# A nanobody against the helical face of a bacterial endonuclease domain

An aspartate on one of the target's helices drew hydrogen bonds from a run of consecutive backbone groups in the nanobody's CDR2 loop. The target was an endonuclease domain-containing protein from Alphaproteobacteria.

Target sequence: MSRISPITRSRARELRAEMTPQERQVWAGLRDMNRAMGTHFRRQAPIGPFIADFVDYGRRLVVEIDGGQHGGSDDAARDRFLRAQGFRVLRFWNSDVTGNLDGVLQVVLEAVEAR

Starting nanobody: QVQLVEYGGGSVQAGGYLRLSCVASGSISSIGSIGWYRQAPGKERELVASIFRLGLIIYADSVKGRFTISRDNAKNTVYLQMNSLKPEDTAVYYCAANLPGDFWNDYWGQGTQVTVSS

A model of the two together, with the target as the first chain:
């Protein structure tokens, strides 16, 4: 019998589906924007070699939620690539989301409306 | 667990107004958002307005300036004031809440009919 069992596949599925609590909070707002305003935010979406936390491809808007553990040079290279592809990148700390979700969503909403 | 009950639906002529209430039972003090959806015959359910814990509001473009969502935490109630009603506002209106611990499901009321005649 294979050592890659149903338990292992279930754990892999859980890891792939996992969003942080902060990402879930932001997603609730982006989902509402999709439903109300015709945005098309998607979760964990590819852009070139990178996976964005949230992206609306049509509006070329990326929303990134960051735990504060990333090095600045890696983020800078990623941001340059995304911007070269025409994406606007909005980056928030986990603490911003935890302390002021409404403010985070307001910034995103303003970006959506400004195009 | 949250139970939601809608009140205030009815029939009115175009240009009229209605106020819907969504009364919640259970623990809504920490919900992520609560709001109003509507579904017209043959159409998909659409978000009309939602309100977040600290007061951010999202409106559908079709209702901005005509509808106002509000929340009374003491009464555990969310309201939708609907002014300048149009026949295209005719739908079943549902209250819904998204709870942070249950991101796969929204909790829904049974709905209340709003009919706007020309």
């Amino acid at each position: 019998m294979s050592r890659i069992s149903p338990i292992t596949r279930s754990r892999a599925r859980e890891l792939r589906a996992e969003m942080t609590p902060q990402e879930r909070q932001v997603w609730a707002g982006l989902r509402d924007m999709n439903r109300a305003m015709g945005t098309h935010f998607r979760r964990q979406a590819p852009i070139g070699p990178f996976i964005a936390d949230f992206v609306d491809y049509g509006r070329r808007l990326v929303v990134e939620i960051d735990g504060g553990q990333h090095g600045g040079s890696d983020d800078a290279a990623r941001d340059r690539f995304l911007r070269a592809q025409g994406f606007r990148v909005l980056r928030f700390w986990n603490s911003d989301v935890t302390g002021n979700l409404d403010g985070v969503l307001q910034v995103v909403l303003e970006a959506v409306e400004a195009r | 667990q949250v139970q939601l009950v809608e009140y205030g639906g009815g029939s009115v002529q175009a240009g009229g107004y209605l106020r819907l209430s969504c009364v919640a039972s259970g623990s809504i003090s920490s919900i992520g958002s609560i709001g109003w959806y509507r579904q017209a015959p043959g159409k998909e359910r659409e978000l009309v307005a939602s309100i977040f814990r600290l007061g951010l509001i999202i409106y559908a473009d079709s209702v901005k300036g005509r509808f106002t969502i509000s929340r009374d935490n003491a009464k555990n109630t969310v309201y939708l004031q609907m002014n300048s009603l149009k026949p295209e506002d005719t739908a079943v209106y549902y209250c819904a809440a998204n709870l942070p611990g249950d991101f796969w499901n929204d909790y829904w009321g049974q709905g209340t009919q709003v009919t706007v005649s020309s």

All structures and binding effects described here were computed, not measured. Residues are numbered sequentially along each chain, not by an antibody convention.

That aspartate, D102, met the backbone of nanobody residues L54, G55 and L56. Nearby, the nanobody's F52 and I58 lay against the helix carrying target G29 and M33, while its S50 hydrogen-bonded to target D32. From CDR3, F103 rested on target R24 and D106 paired with target R31. Each variant was made from the incumbent, the best design so far, and compared with it.

## CDR3 and the turn of CDR2

Under the P100G variant, interaction with the target was predicted to be disfavoured. This CDR3 proline had made no steady contact, yet with glycine the complex could not be modelled reliably. Glycine's flexibility may have loosened the loop.

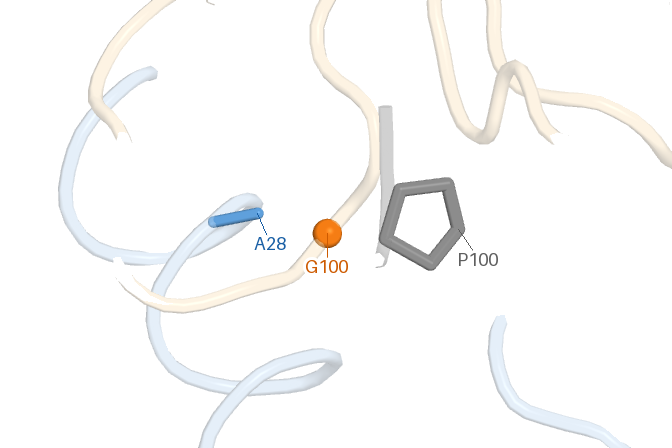
P100G near target A28, with the old side chain gray, the new one orange and target residues blue. Each close-up shows one of several predicted models, with close polar atoms joined by dashes; the text goes by what most predictions agree on, which may be fewer bonds.

Versus the incumbent, N98T was predicted to bind about equally well. The CDR3 asparagine had only grazed target A28 and R31, and threonine grazed R31, so little was at stake.

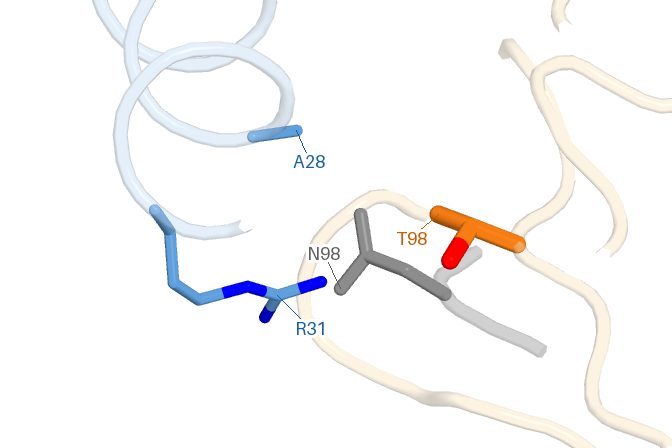
N98T beside target A28 and R31.

When L54Y was applied, modelled binding weakened. The CDR2 leucine had rested against target D102 while its backbone hydrogen-bonded to it. Tyrosine gave no dependable arrangement, perhaps because its larger ring fitted poorly there.

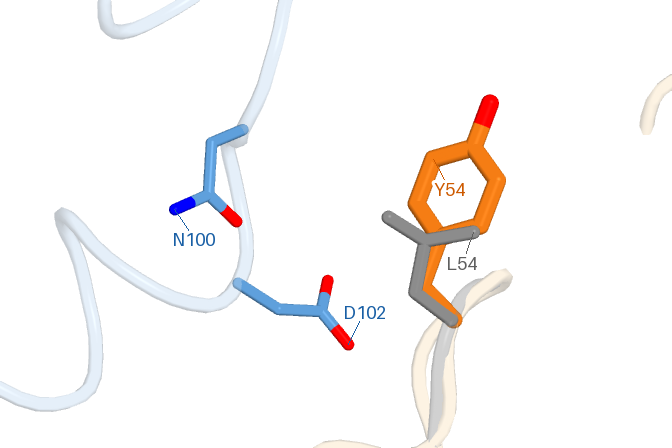
L54Y beside target N100 and D102.

The sequence containing L56A+N98D was predicted to bind more loosely, and its placement was uncertain. Nanobody L56 had covered target D102, L105 and Q106, a span too wide for alanine, while N98D put a charge near target R31. Neither replacement could be blamed separately. The starting design remained the incumbent.

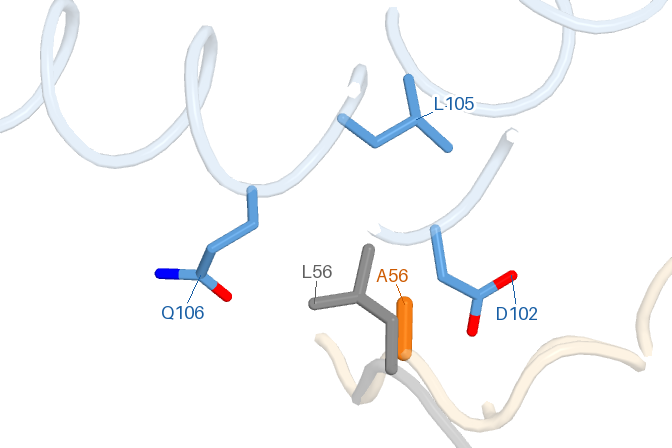
L56A, laid onto the earlier design's pose, with target D102, L105 and Q106.

## The margins of the interface

Under Y59E, interaction was predicted to be strongly favoured. Tyrosine and glutamate alike, at this CDR2 position, only brushed target A36 and M37, so direct contacts did not explain the gain. The neighbouring I58 did settle against target G29, possibly through a small shift of the strand. Y59E was carried forward.

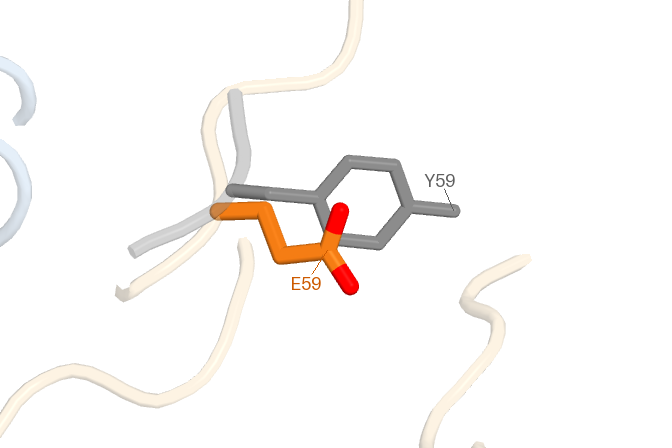
Y59E, with no target residue close enough to be drawn.

Versus this new incumbent, N98T again had about the same predicted binding. Threonine now hydrogen-bonded to target R31, where asparagine had only skimmed A28 and R31. The bond brought no evident benefit, perhaps because water serves an exposed arginine comparably well, and N98 stayed.

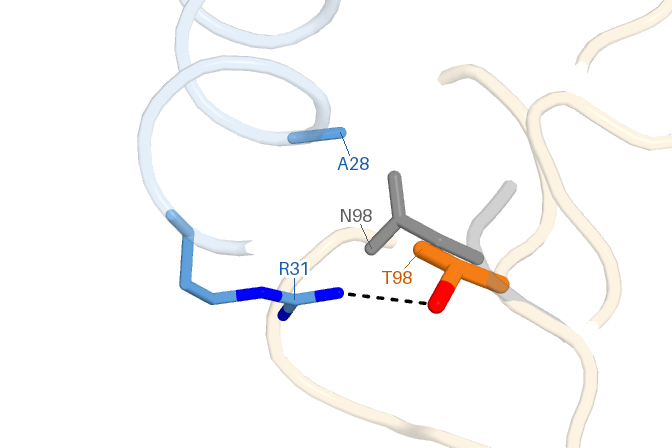
N98T in the Y59E design, with target A28 and R31.

## CDR2 and the neighbouring CDR3

When G55I+L56F was applied, predicted binding weakened greatly, and no reliable complex emerged. Both original backbones had bonded to target D102, and L56 had also lain against target L105, Q106 and L109. Isoleucine cannot easily adopt the turn geometries open to glycine, and phenylalanine needs more room than leucine. Either could have disturbed the loop.

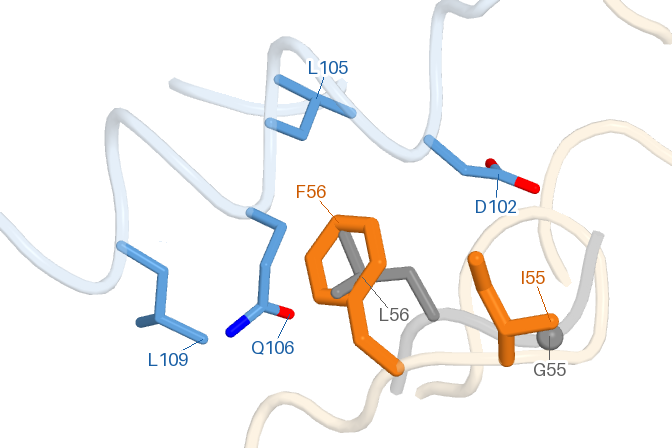
G55I+L56F with target D102, L105, Q106 and L109.

The sequence containing I58V was predicted to bind far more loosely. Nanobody I58 had fitted against target G29, D32 and M33, where glycine's lack of a side chain allows a close approach. Valine is only one carbon smaller, yet the binding arrangement became uncertain, suggesting that isoleucine's full reach mattered.

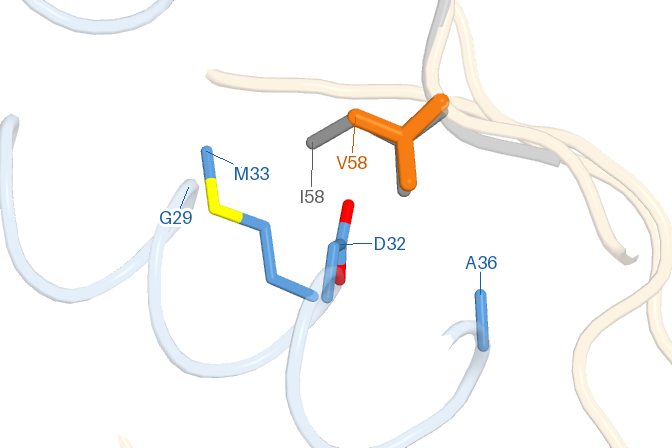
I58V with target G29, D32, M33 and A36.

Under F52Y, interaction was predicted to be disfavoured. The CDR2 ring kept its contacts with target G29, L101 and L105 and added a hydrogen bond to D32, but nanobody I58 lost touch with G29. Accommodating the hydroxyl probably cost more in packing and shed water than the bond repaid.

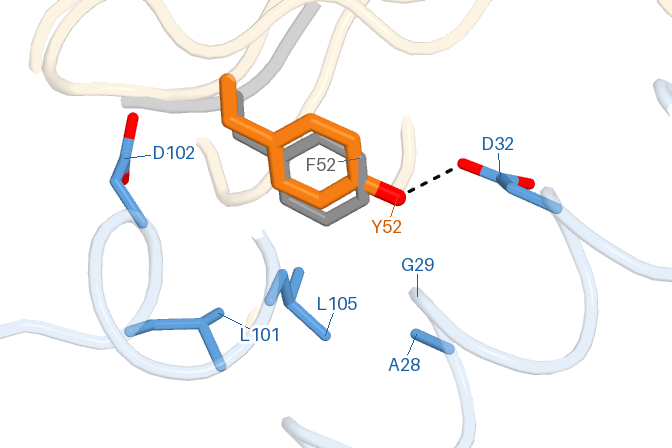
F52Y among target A28, G29, D32, L101, D102 and L105.

Versus the incumbent, P100Q was predicted to bind about equally well and was not kept. Proline by now rested on target Q25, which glutamine scarcely reached. Proline was therefore dispensable, and the earlier loss may have reflected glycine's unusual freedom.

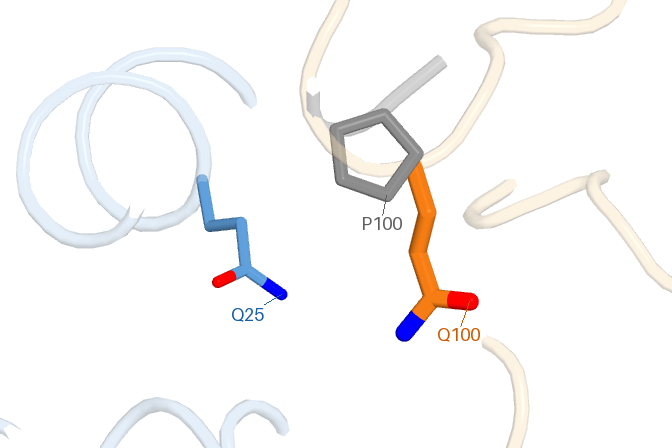
P100Q beside target Q25.

When I58L was applied, modelled binding fell sharply. Leucine matches isoleucine in size and hydrophobicity but branches one carbon farther out. No trustworthy fit replaced the contacts with target G29, D32 and M33, implying that shape mattered as well as volume.

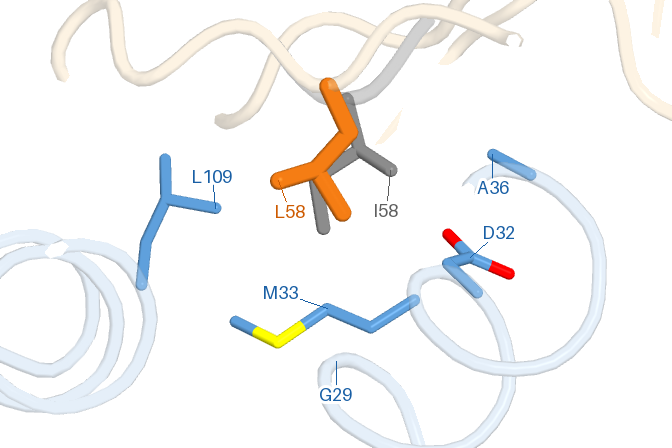
I58L with target G29, D32, M33, A36 and L109.

## The arginines and the adjoining helical surface

The sequence containing D106E was predicted to bind more tightly and became the incumbent. The CDR3 aspartate had formed salt bridges with target R31 and R35, whereas glutamate paired only with R35 in this model. Its longer side chain may have met the arginine more comfortably, though the contacts alone did not account for the gain.

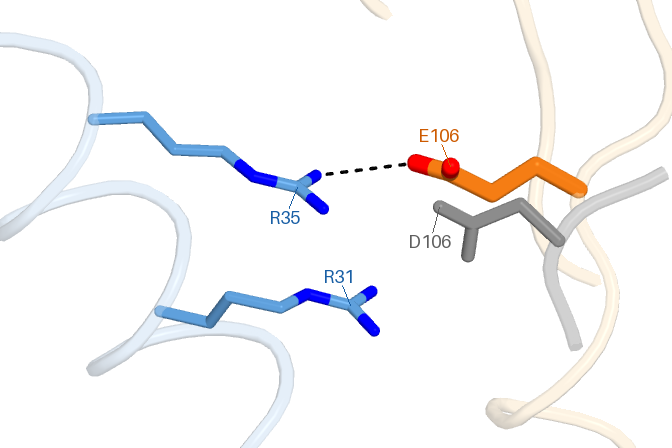
D106E with target R31 and R35.

Under L56V, interaction was predicted to be disfavoured. Valine preserved the backbone bond and packing at target D102 but no longer reached L105 or Q106. This isolated replacement suggested that leucine's side chain contributed beyond the backbone anchor.

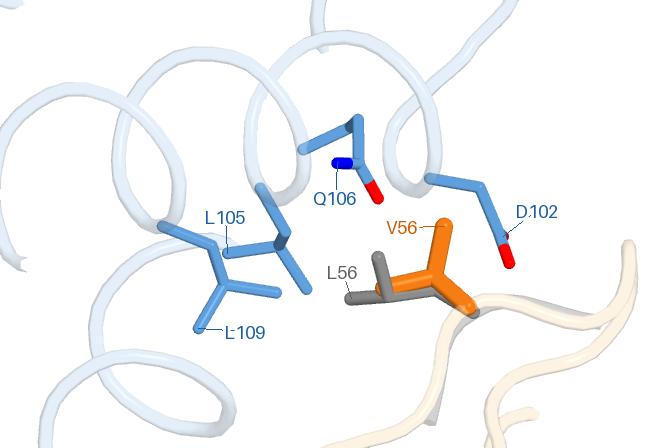
L56V with target D102, L105, Q106 and L109.

Versus the incumbent, I58H was predicted to bind far worse, with no convincing placement. A flat, polar ring was probably a poor substitute for isoleucine against target G29, D32 and M33. Like valine and leucine, it pointed to a closely specified fit.

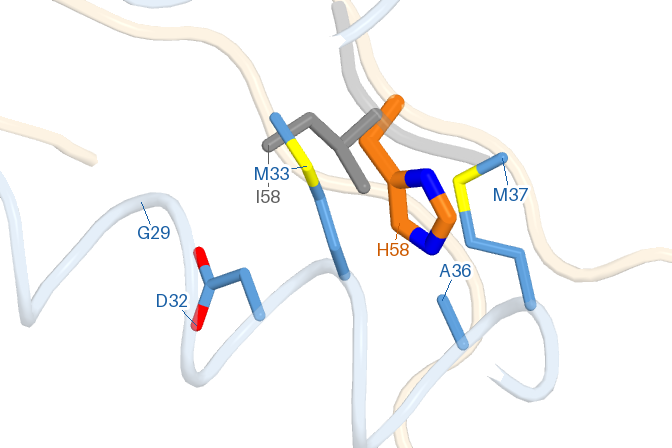
I58H, laid onto the earlier design's pose, with target G29, D32, M33, A36 and M37.

When S50N was applied, predicted binding weakened greatly and the complex became ill-defined. This CDR2 serine had hydrogen-bonded to target D32. Asparagine can also donate hydrogen bonds, but its bulkier amide may not have fitted the space.

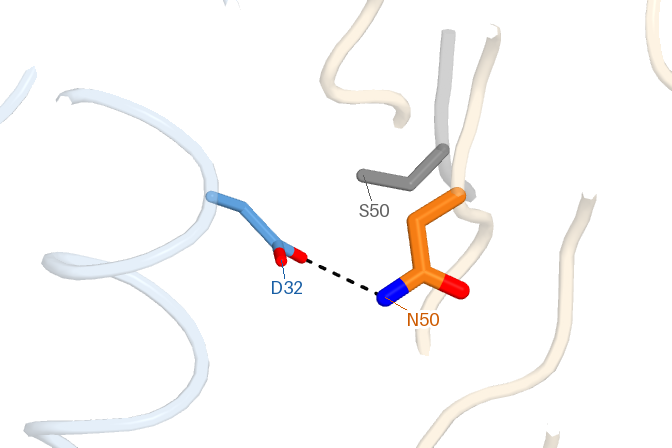
S50N beside target D32.

## The tip of CDR3

The sequence containing I57T+F103P was predicted to bind far more tightly and became the incumbent. At CDR2 position 57, both residues merely brushed target L109. In CDR3, proline retained the backbone hydrogen bond that F103 had by then formed with target R31, and added packing against R24, W27 and A28. Nanobody W104 also gained contact with target M19 and W27. Proline may have shaped the loop to suit this surface, but neither replacement was tested alone, so the credit belonged to the pair.

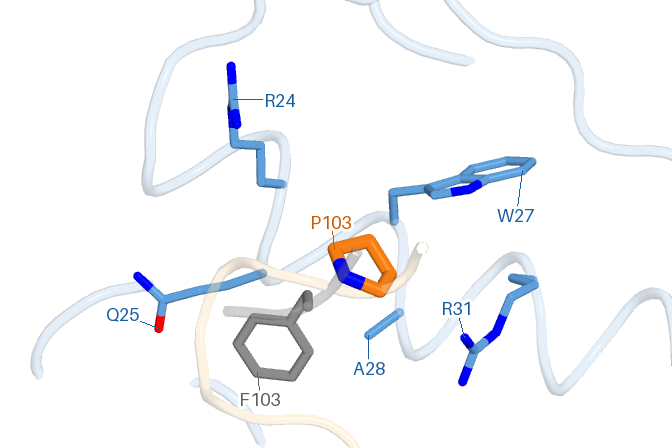
F103P with target R24, Q25, W27, A28 and R31.

Under G101N, predicted interaction was essentially unaffected, and glycine stayed. It had only skirted target P21, R24 and Q25, whereas asparagine leaned on P21 and hydrogen-bonded to Q25. Meanwhile, nanobody D61 lost its backbone bond with target A36, which may have offset the additions.

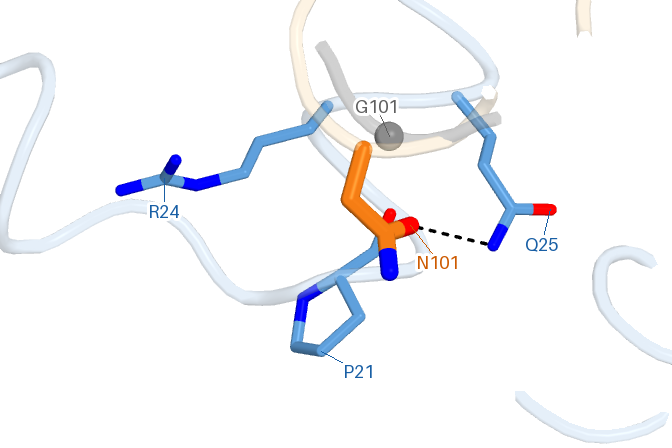
G101N with target P21, R24 and Q25.

## The assembled interface

The best design overall carried I57T+Y59E+F103P+D106E and was predicted to bind far better than the start, with a confidently modelled interface.

Final nanobody: QVQLVEYGGGSVQAGGYLRLSCVASGSISSIGSIGWYRQAPGKERELVASIFRLGLTIEADSVKGRFTISRDNAKNTVYLQMNSLKPEDTAVYYCAANLPGDPWNEYWGQGTQVTVSS

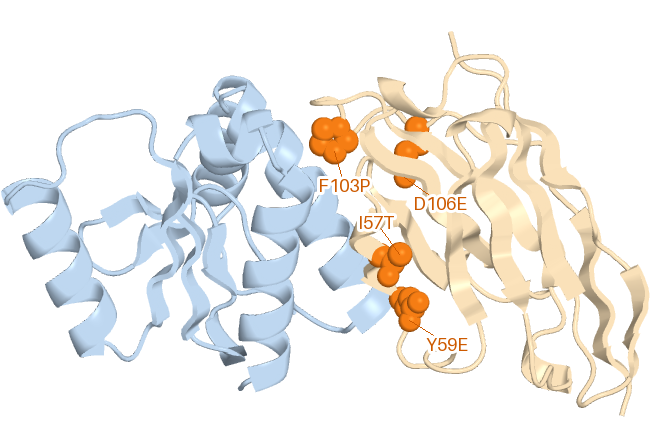
The final complex, with the target pale blue, the nanobody pale orange and side chains that differ from the start as orange spheres.

The predictions favoured a closely fitted CDR2: small, polar S50 against target D32, the unhydroxylated ring of F52 over G29 and L105, and I58 against G29 and M33. Target D102 was best served by the L54, G55 and L56 turn, with L56 long enough to reach L105 and Q106.

In CDR3, they favoured acidic E106, which paired with both target R31 and R35 in the final model, and P103 and W104 against target R24 and W27. P103 was supported only together with T57, while E59 helped without an evident direct bond. Untested framework contacts completed the site, including nanobody Y37 with target R35 and K64 with target E113.

The predictions argued against glycine at nanobody position 100, added bulk at 50 or 54, a shorter side chain at 56, and even conservative replacement of I58. New hydrogen bonds from positions 52, 98 and 101 brought no predicted gain, so preserving the close fit appeared to matter more than adding polar contacts.